# Fitting a minibinder to a bacterial Dabb family protein

How can a small protein grip a surface where oily and charged side chains sit side by side? Covering a hydrophobic group releases water favorably, but covering a charge is costly unless the binder supplies a partner for it. This site, on a bacterial Dabb family protein, posed both problems along a mostly helical stretch, where valine, proline and leucine lay among glutamate, arginine and lysine.

The target sequence: MIRHVIMLKLHEFADGCDKQTNARRVKEMMEAMRGNVAGLHSFEVGINQLDGPQAFDVVLISTLESWEALEAYRVHPLHLEVVELLKKVRSDRVVVDWEIAAT

The starting minibinder, 88 residues long: GYREKGRELIKRIKEKYSPNENYTARDLRKIPPAPGAMSLGGGGTVAVYYDKKKDLYLVVELDKDEDLHIYVVDKEDYEELYNLIENR

Computed backbone of the complex, before any changes:
Amino acid sequence: MIRHVIMLKLHEFADGCDKQTNARRVKEMMEAMRGNVAGLHSFEVGINQLDGPQAFDVVLISTLESWEALEAYRVHPLHLEVVELLKKVRSDRVVVDWEIAAT
Amino acid sequence: GYREKGRELIKRIKEKYSPNENYTARDLRKIPPAPGAMSLGGGGTVAVYYDKKKDLYLVVELDKDEDLHIYVVDKEDYEELYNLIENR
């Protein structure tokens, strides 16, 4: 199985909305993927609640069945809708992908 | 390897076709899922789609900068990428 973790920093204002509203929009669109993408297992979206100079704004923690499932996930239409919103509102993105033992 | 062949094929597609501005991620939801997808290495991912109702063959690229590109291609170019994905 593959653990896929991303962290997003958002602009203070983008796409007609403030950062708090955009974080909520991003989370809602990410949540629409839960249970609707083959090979996507565990799935958690967090919005940061402790502000600070190094704090990011949104985290996605997910598990994909395989490297092939991660490839399919990246171009899945639901994920592409998330990407379209993120291109408007994110100022930074970091990612870590690694293999974990199947339980 | 297949990633290098995939990068070469995508380069040819970008030289031969212009991005189709009438398809969006929302439109892709309305057609059957791609038979497969493939990482190109360096952050790019490609897939193929077939719009049965319009009889259109699509190549979809999410590039290393997270920009979405959608191309309407000839059946032969679709099948070449399809076979590369299937046989990787």

All the structures and binding effects described here came from calculation, and none was measured. A script chose the substitutions, always in the binder, and each design was compared with the current lead, initially the starting sequence.

## Around the target's Pro77 and Leu80

We began with V60A, on the binder's third strand, where the valine only grazed target Leu80. The design was predicted to impair binding severely. Alanine made no consistent contact with the target, but so small a loss hardly explained the result. Valine suits strands well and may have been supporting the binder's own fold.

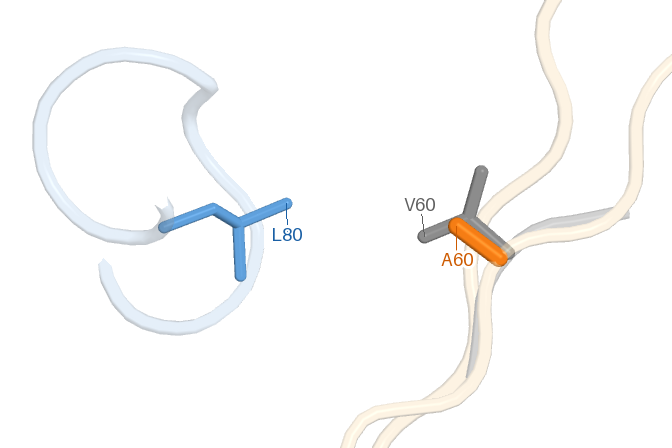
The V60A substitution near target Leu80, with the old side chain in gray, the new one in orange and the target in blue. Here and below, any dashes link polar atoms that lie close in one sampled model; a bond that most other predictions lack is treated as absent in the text.

Next came L28E, in the binder's second helix, where the leucine rested against target Pro77. This design underperformed badly in silico. Glutamate scarcely reached the proline, and binder Arg29 lost its contact with target Leu78. A proline ring offers a carboxylate nothing to pair with, so the substitution probably traded useful nonpolar packing for a poorly accommodated charge.

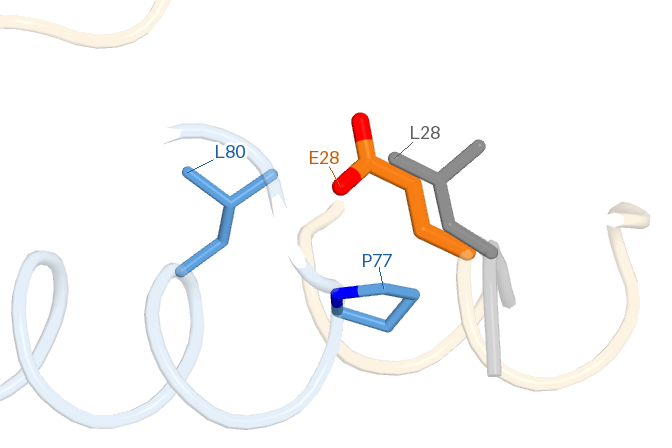
The L28E substitution beside target Pro77 and Leu80.

L28E/S39L/L62Q altered the same leucine and two strand positions. Binder Ser39 had lain against target Glu71 and made a backbone hydrogen bond to it, while binder Leu62 had nestled among target Arg74, Leu80 and Val83. The calculation strongly disfavored the combination. No reliable bound arrangement emerged, leaving no new contacts to interpret. Since L28E was damaging alone, the other substitutions could not be judged separately.

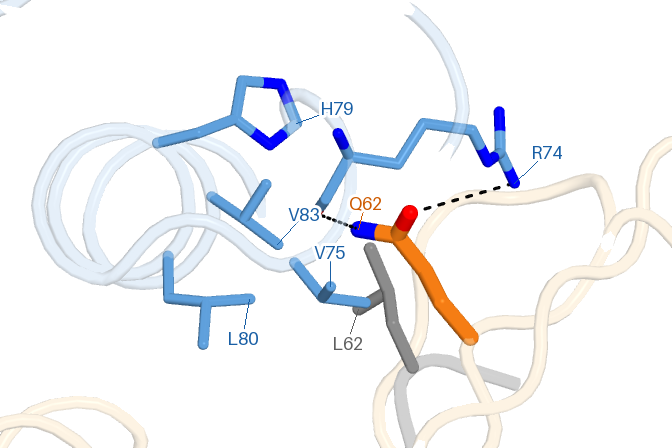
The L62Q substitution amid target Arg74, Val75, His79, Leu80 and Val83.

## The target's Arg74, Glu71 and their surroundings

E66D shortened an acidic side chain on the binder's fourth strand. The glutamate had formed a salt bridge with target Arg74 and leaned on Arg93. Predicted binding was essentially unchanged, and the lead stayed. Aspartate paired with target Arg74, Arg90 and Arg93, but ion pairs near solvent often gain little, because each partner must give up some water.

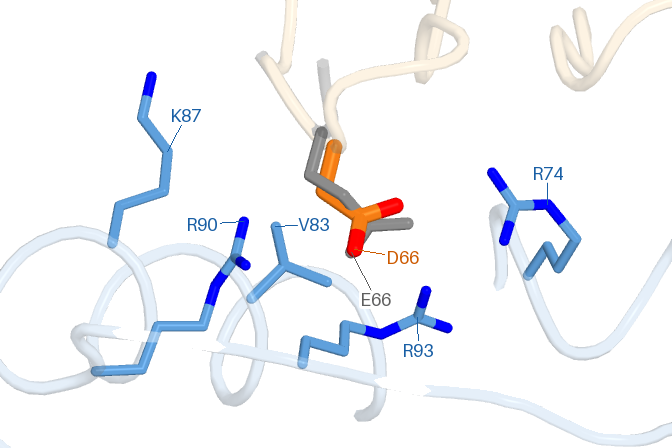
The E66D substitution facing target Arg74, Arg90 and Arg93.

L62W put the largest aromatic side chain where the binder's leucine met target Arg74, Leu80 and Val83. It was expected to reduce affinity sharply. The complex could no longer be modelled with confidence. Tryptophan is hydrophobic too, so the likely difficulty was fitting a broad, rigid ring into a space that suited leucine.

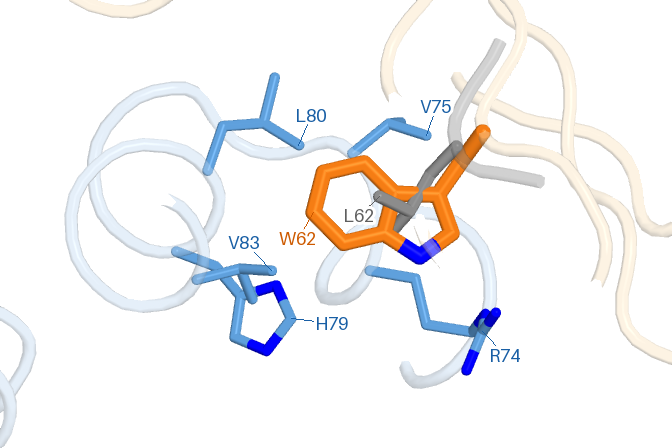
The L62W substitution among target Arg74, Leu80 and Val83.

R3Y/R88K changed both ends of the binder. Arg3, in its first helix, had brushed target Glu71, and the terminal Arg88 had formed a salt bridge with that same glutamate. The design performed about as well as the current lead in silico and was not retained. Tyrosine found no lasting contact, and lysine only skimmed target Glu68, which suggested that the terminal salt bridge was dispensable.

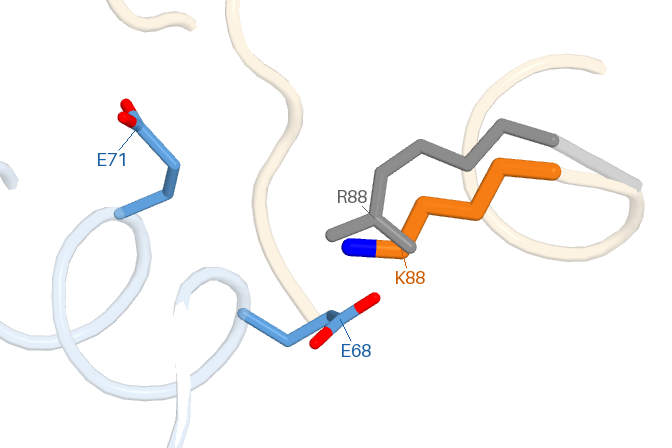
The R88K substitution near target Glu68 and Glu71.

In R26Y/L28I/L62E, the binder's helical Arg26 had been in slight contact with target Glu81, its Leu28 against target Pro77, and its Leu62 against target Arg74, Leu80 and Val83. A large loss of binding was predicted. Again there was no dependable model of the complex. Placing an acid against nonpolar residues was a plausible cause, even with an arginine nearby, but none of the three substitutions was tested alone.

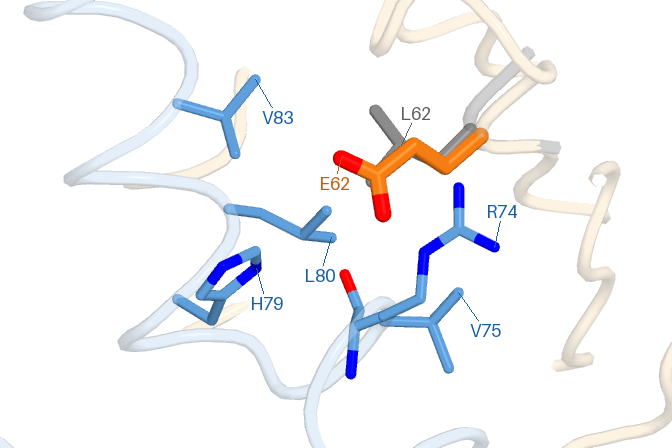
The L62E substitution beside target Arg74, Leu80 and Val83.

## The target's Val75 and arginine cluster

P32A/A47G/E66R involved a binder loop proline with no regular target contact, a second-strand alanine that touched target Val75, and the glutamate paired with target Arg74. The design was predicted to improve binding and became the current lead, carrying all three substitutions forward. Ala32 made no persistent contact, Gly47 only grazed Val75, and binder Ala37 lost its packing against target Glu71. Arg66 lay along target Val83 and Arg93, bringing like charges together. These contacts did not explain the gain.

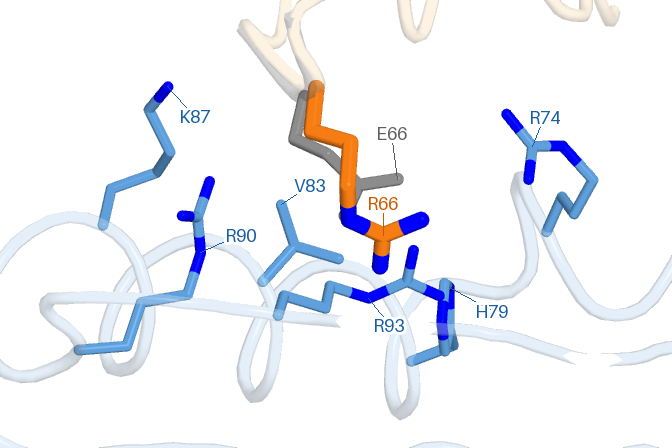
The E66R substitution near target Arg74, Val83 and Arg93.

R26K/R66E then restored the glutamate, removing the binder arginine that lay on target Val83 and Arg93, and replaced Arg26, which lightly touched target Glu81. The calculation showed no real preference, so the lead was kept. Lys26 remained marginal, while Glu66 formed salt bridges with target Arg74, Arg90 and Arg93 and still reached Val83. Binder Ala37 and Thr45 gained packing on target Glu71. With either charge acceptable at 66, the earlier gain more likely came from P32A, A47G or both.

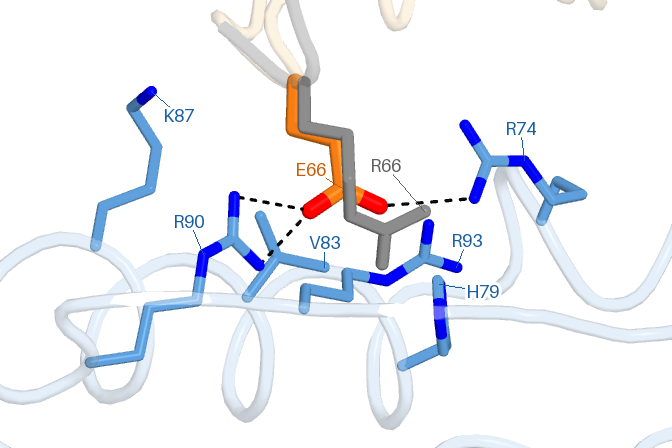
The R66E substitution facing target Arg74, Val83, Arg90 and Arg93.

P35L replaced a proline in the binder's first strand that made only glancing contact with target Val75. It outperformed the current lead in silico and took its place. Leucine had no stable target contact of its own, but binder Gly43 gained a backbone hydrogen bond to target Arg74, and binder Thr45 packed against target Glu71. Proline constrains the backbone and lacks an amide hydrogen, so replacing it may have let the sheet settle more favorably.

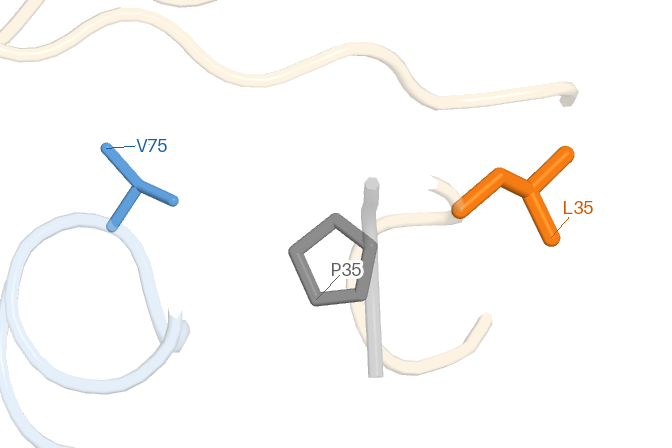
The P35L substitution near target Val75.

A37H enlarged a residue on the same strand, where the alanine sat against target Glu71 in the current lead. The substitution was predicted to diminish binding and was dropped. Histidine hydrogen-bonded to Glu71 and packed against both it and target Ala72, so the new contacts gave no obvious reason for the loss. Perhaps accommodating a polar ring in this close approach cost more than the bond returned.

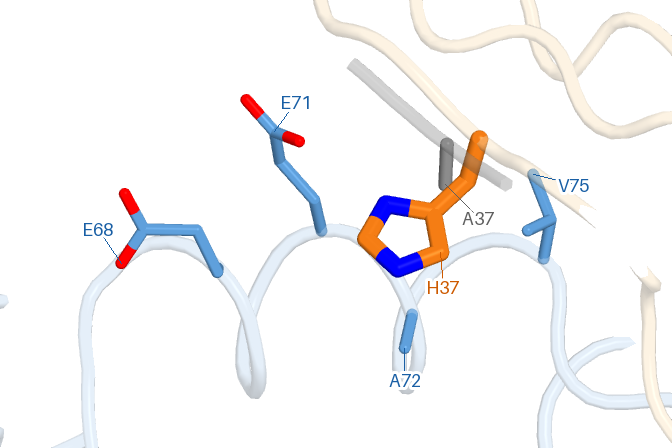
The A37H substitution beside target Glu71 and Ala72.

## Along the target's helical face

A25F/R66T changed the binder's helical Ala25, which lay against target Leu80 and Glu81, together with Arg66, which lay on target Val83 and Arg93, close to the like charges of Arg74 and Arg93. This pair was heavily disfavored by the calculation. Phenylalanine kept alanine's partners, threonine barely reached target Val83, Lys87 and Arg90, and binder Asp65 gained salt bridges to target Arg74 and Arg93. Crowding by the ring was a reasonable suspect, although a contribution from threonine could not be excluded.

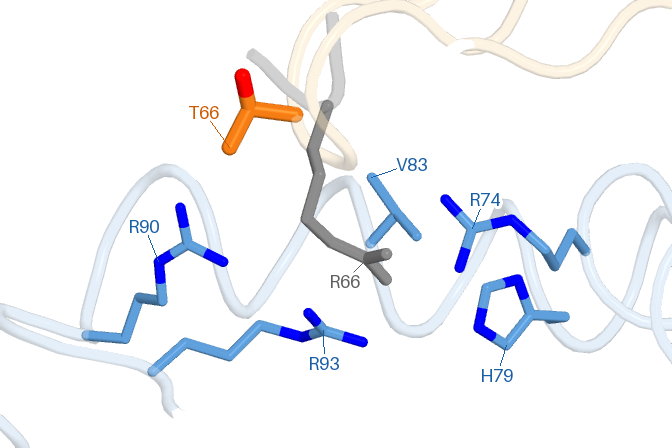
The R66T substitution near target Val83, Arg90 and Arg93.

With L28Y, an aromatic ring replaced the binder leucine resting on target Pro77. Affinity was expected to fall steeply. Tyrosine packed against target Pro77 and Leu80 and hydrogen-bonded to the backbone of Val75. However, binder Tyr49 lost its contact with Pro77, and binder Arg66 came near the like charge of target Arg90. Together with L28E, this suggested that the position needed a nonpolar side chain compact enough to leave its neighbors undisturbed.

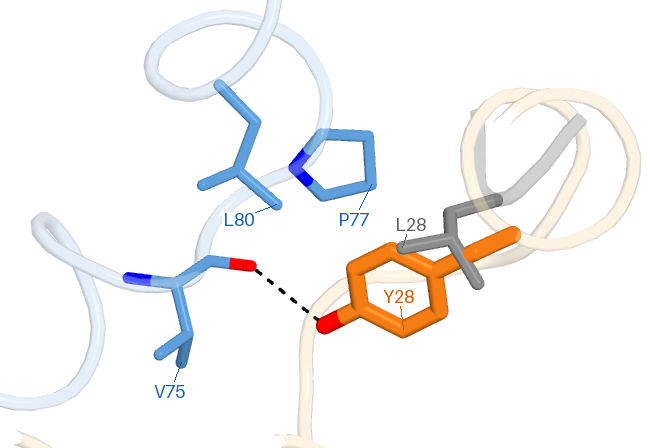
The L28Y substitution among target Val75, Pro77 and Leu80.

G47S added a small polar side chain where the binder's glycine just brushed target Val75. The design underperformed the current lead in silico. Serine packed against Val75, but binder Thr45 lost its packing on target Glu71. Even a small side chain may have held the sheet slightly away from the target, and valine offered no partner for a hydroxyl.

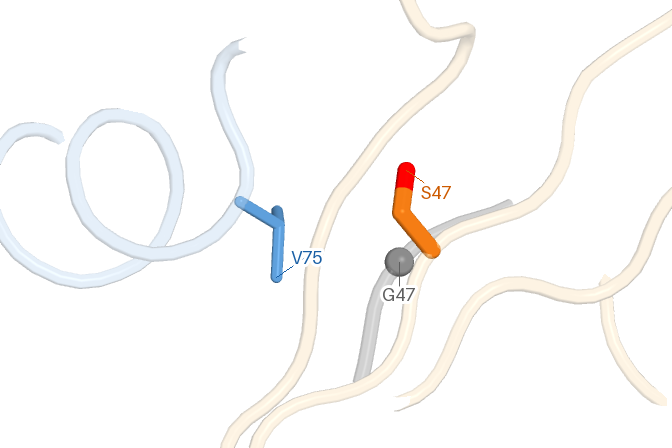
The G47S substitution opposite target Val75.

## The edge at target Lys87

G1S/R66E/D67N changed the binder's first residue, which had no regular target contact, and adjacent fourth-strand positions. Arg66 had lain on target Val83 and Arg93, and Asp67 had formed a salt bridge with target Lys87. Computed binding stayed about the same, as did the lead. Ser1 remained uninvolved, Glu66 again paired with the target's arginines, and Asn67 hydrogen-bonded to Lys87. A neutral polar partner seemed adequate for that lysine, at least in this combination.

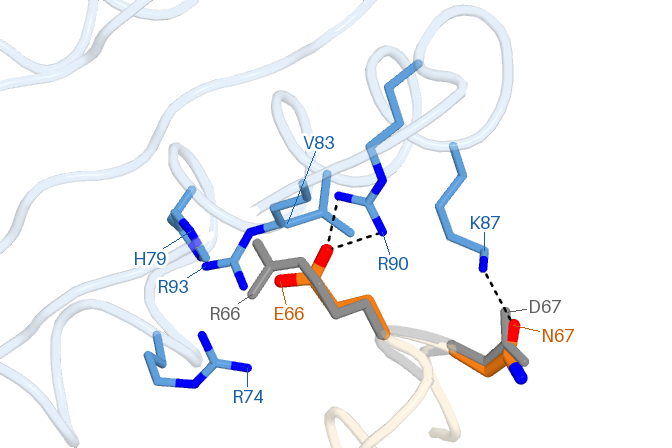
The R66E and D67N substitutions near target Arg74, Lys87, Arg90 and Arg93.

D67W/L68H/R88Y removed the binder's salt bridges from Asp67 to target Lys87 and from Arg88 to target Glu71, along with the strand leucine that covered target Leu80. The design was predicted to impair binding greatly. Trp67 leaned on Lys87, His68 touched target Leu80 and hydrogen-bonded to Glu84, and Tyr88 made no sustained contact. Binder Thr45 gained a hydrogen bond to target Glu71, but binder Ser39 lost its own, while binder Ala25 and Tyr49 lost packing on target Glu81 and Pro77, respectively. Such scattered losses suggested a shifted interface, with no single substitution identifiable as the cause.

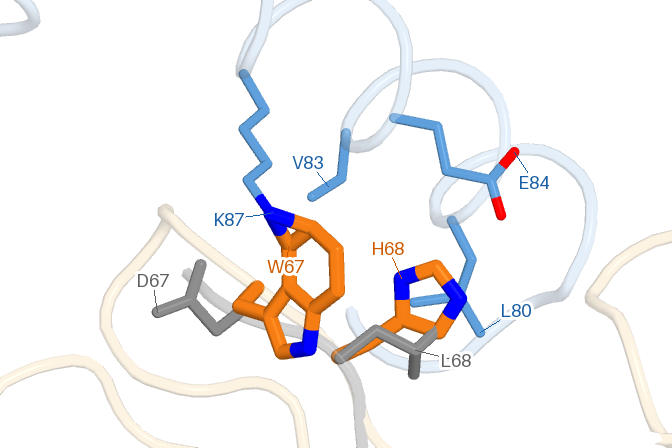
The L68H and D67W substitutions beside target Leu80, Glu84 and Lys87.

## The target's Val75 to Pro77 segment

K30P/Y49F replaced a binder loop lysine that made no consistent target contact and a second-strand tyrosine that touched target Pro77 and hydrogen-bonded to the backbone of Val75. The pair was predicted to boost binding and became the current lead. Phenylalanine kept the Pro77 contact without the hydrogen bond. Pro30 stayed clear of the target, but nearby binder Ala32 now packed against Pro77. Proline may have organized the loop, or losing the hydroxyl may have eased burial of the ring; their contributions were not separated.

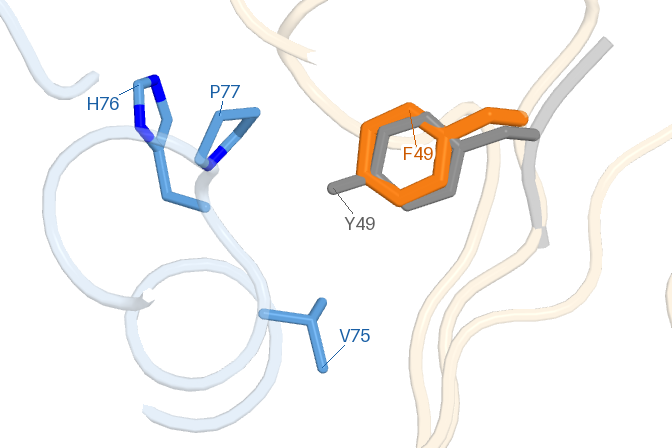
The Y49F substitution beside target Val75, His76 and Pro77.

## What the predictions favored

That design was the best overall, combining K30P/P32A/P35L/A47G/Y49F/E66R. It far outperformed the starting minibinder in silico, and its interface was modelled with confidence.

The final sequence: GYREKGRELIKRIKEKYSPNENYTARDLRPIAPALGAMSLGGGGTVGVFYDKKKDLYLVVELDKDRDLHIYVVDKEDYEELYNLIENR

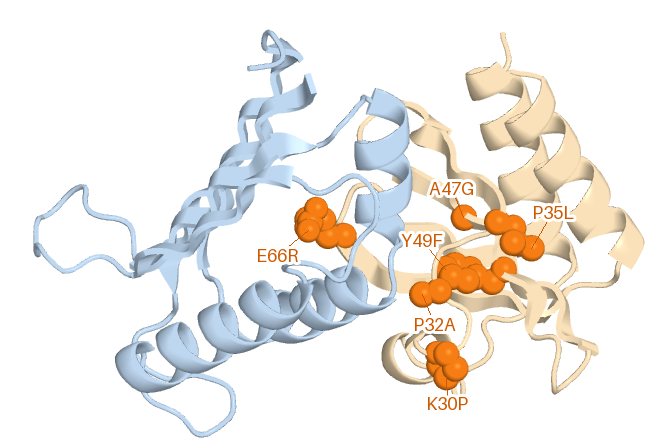
The final complex, with the target in pale blue, the binder in pale orange and side chains that differ from the start as orange spheres.

The predictions favored close nonpolar packing over the target's Pro77, Leu80 and Val83. In the binder, that meant leucines at 28 and 62, joined in the best design by Ala25, Ala32, Phe49 and Leu68. Opposite target Glu71 and Val75, they favored small residues, Ala37 and Gly47, while binder Ser39, Gly43 and Thr45 supplied hydrogen bonds to target Glu71 and Arg74. Binder Val60 and Leu35 appeared to matter indirectly, perhaps by shaping the sheet.

The charged rim was more forgiving. Binder position 66 accepted either charge, 67 tolerated aspartate or asparagine, and 88 could do without its salt bridge. Binder Arg29 paired with target Glu81 but was never varied. The calculations argued against charge or aromatic bulk at 28, tryptophan at 62, shrinking Val60, and larger polar residues at 37 or 47, even when the replacement added a contact or a hydrogen bond.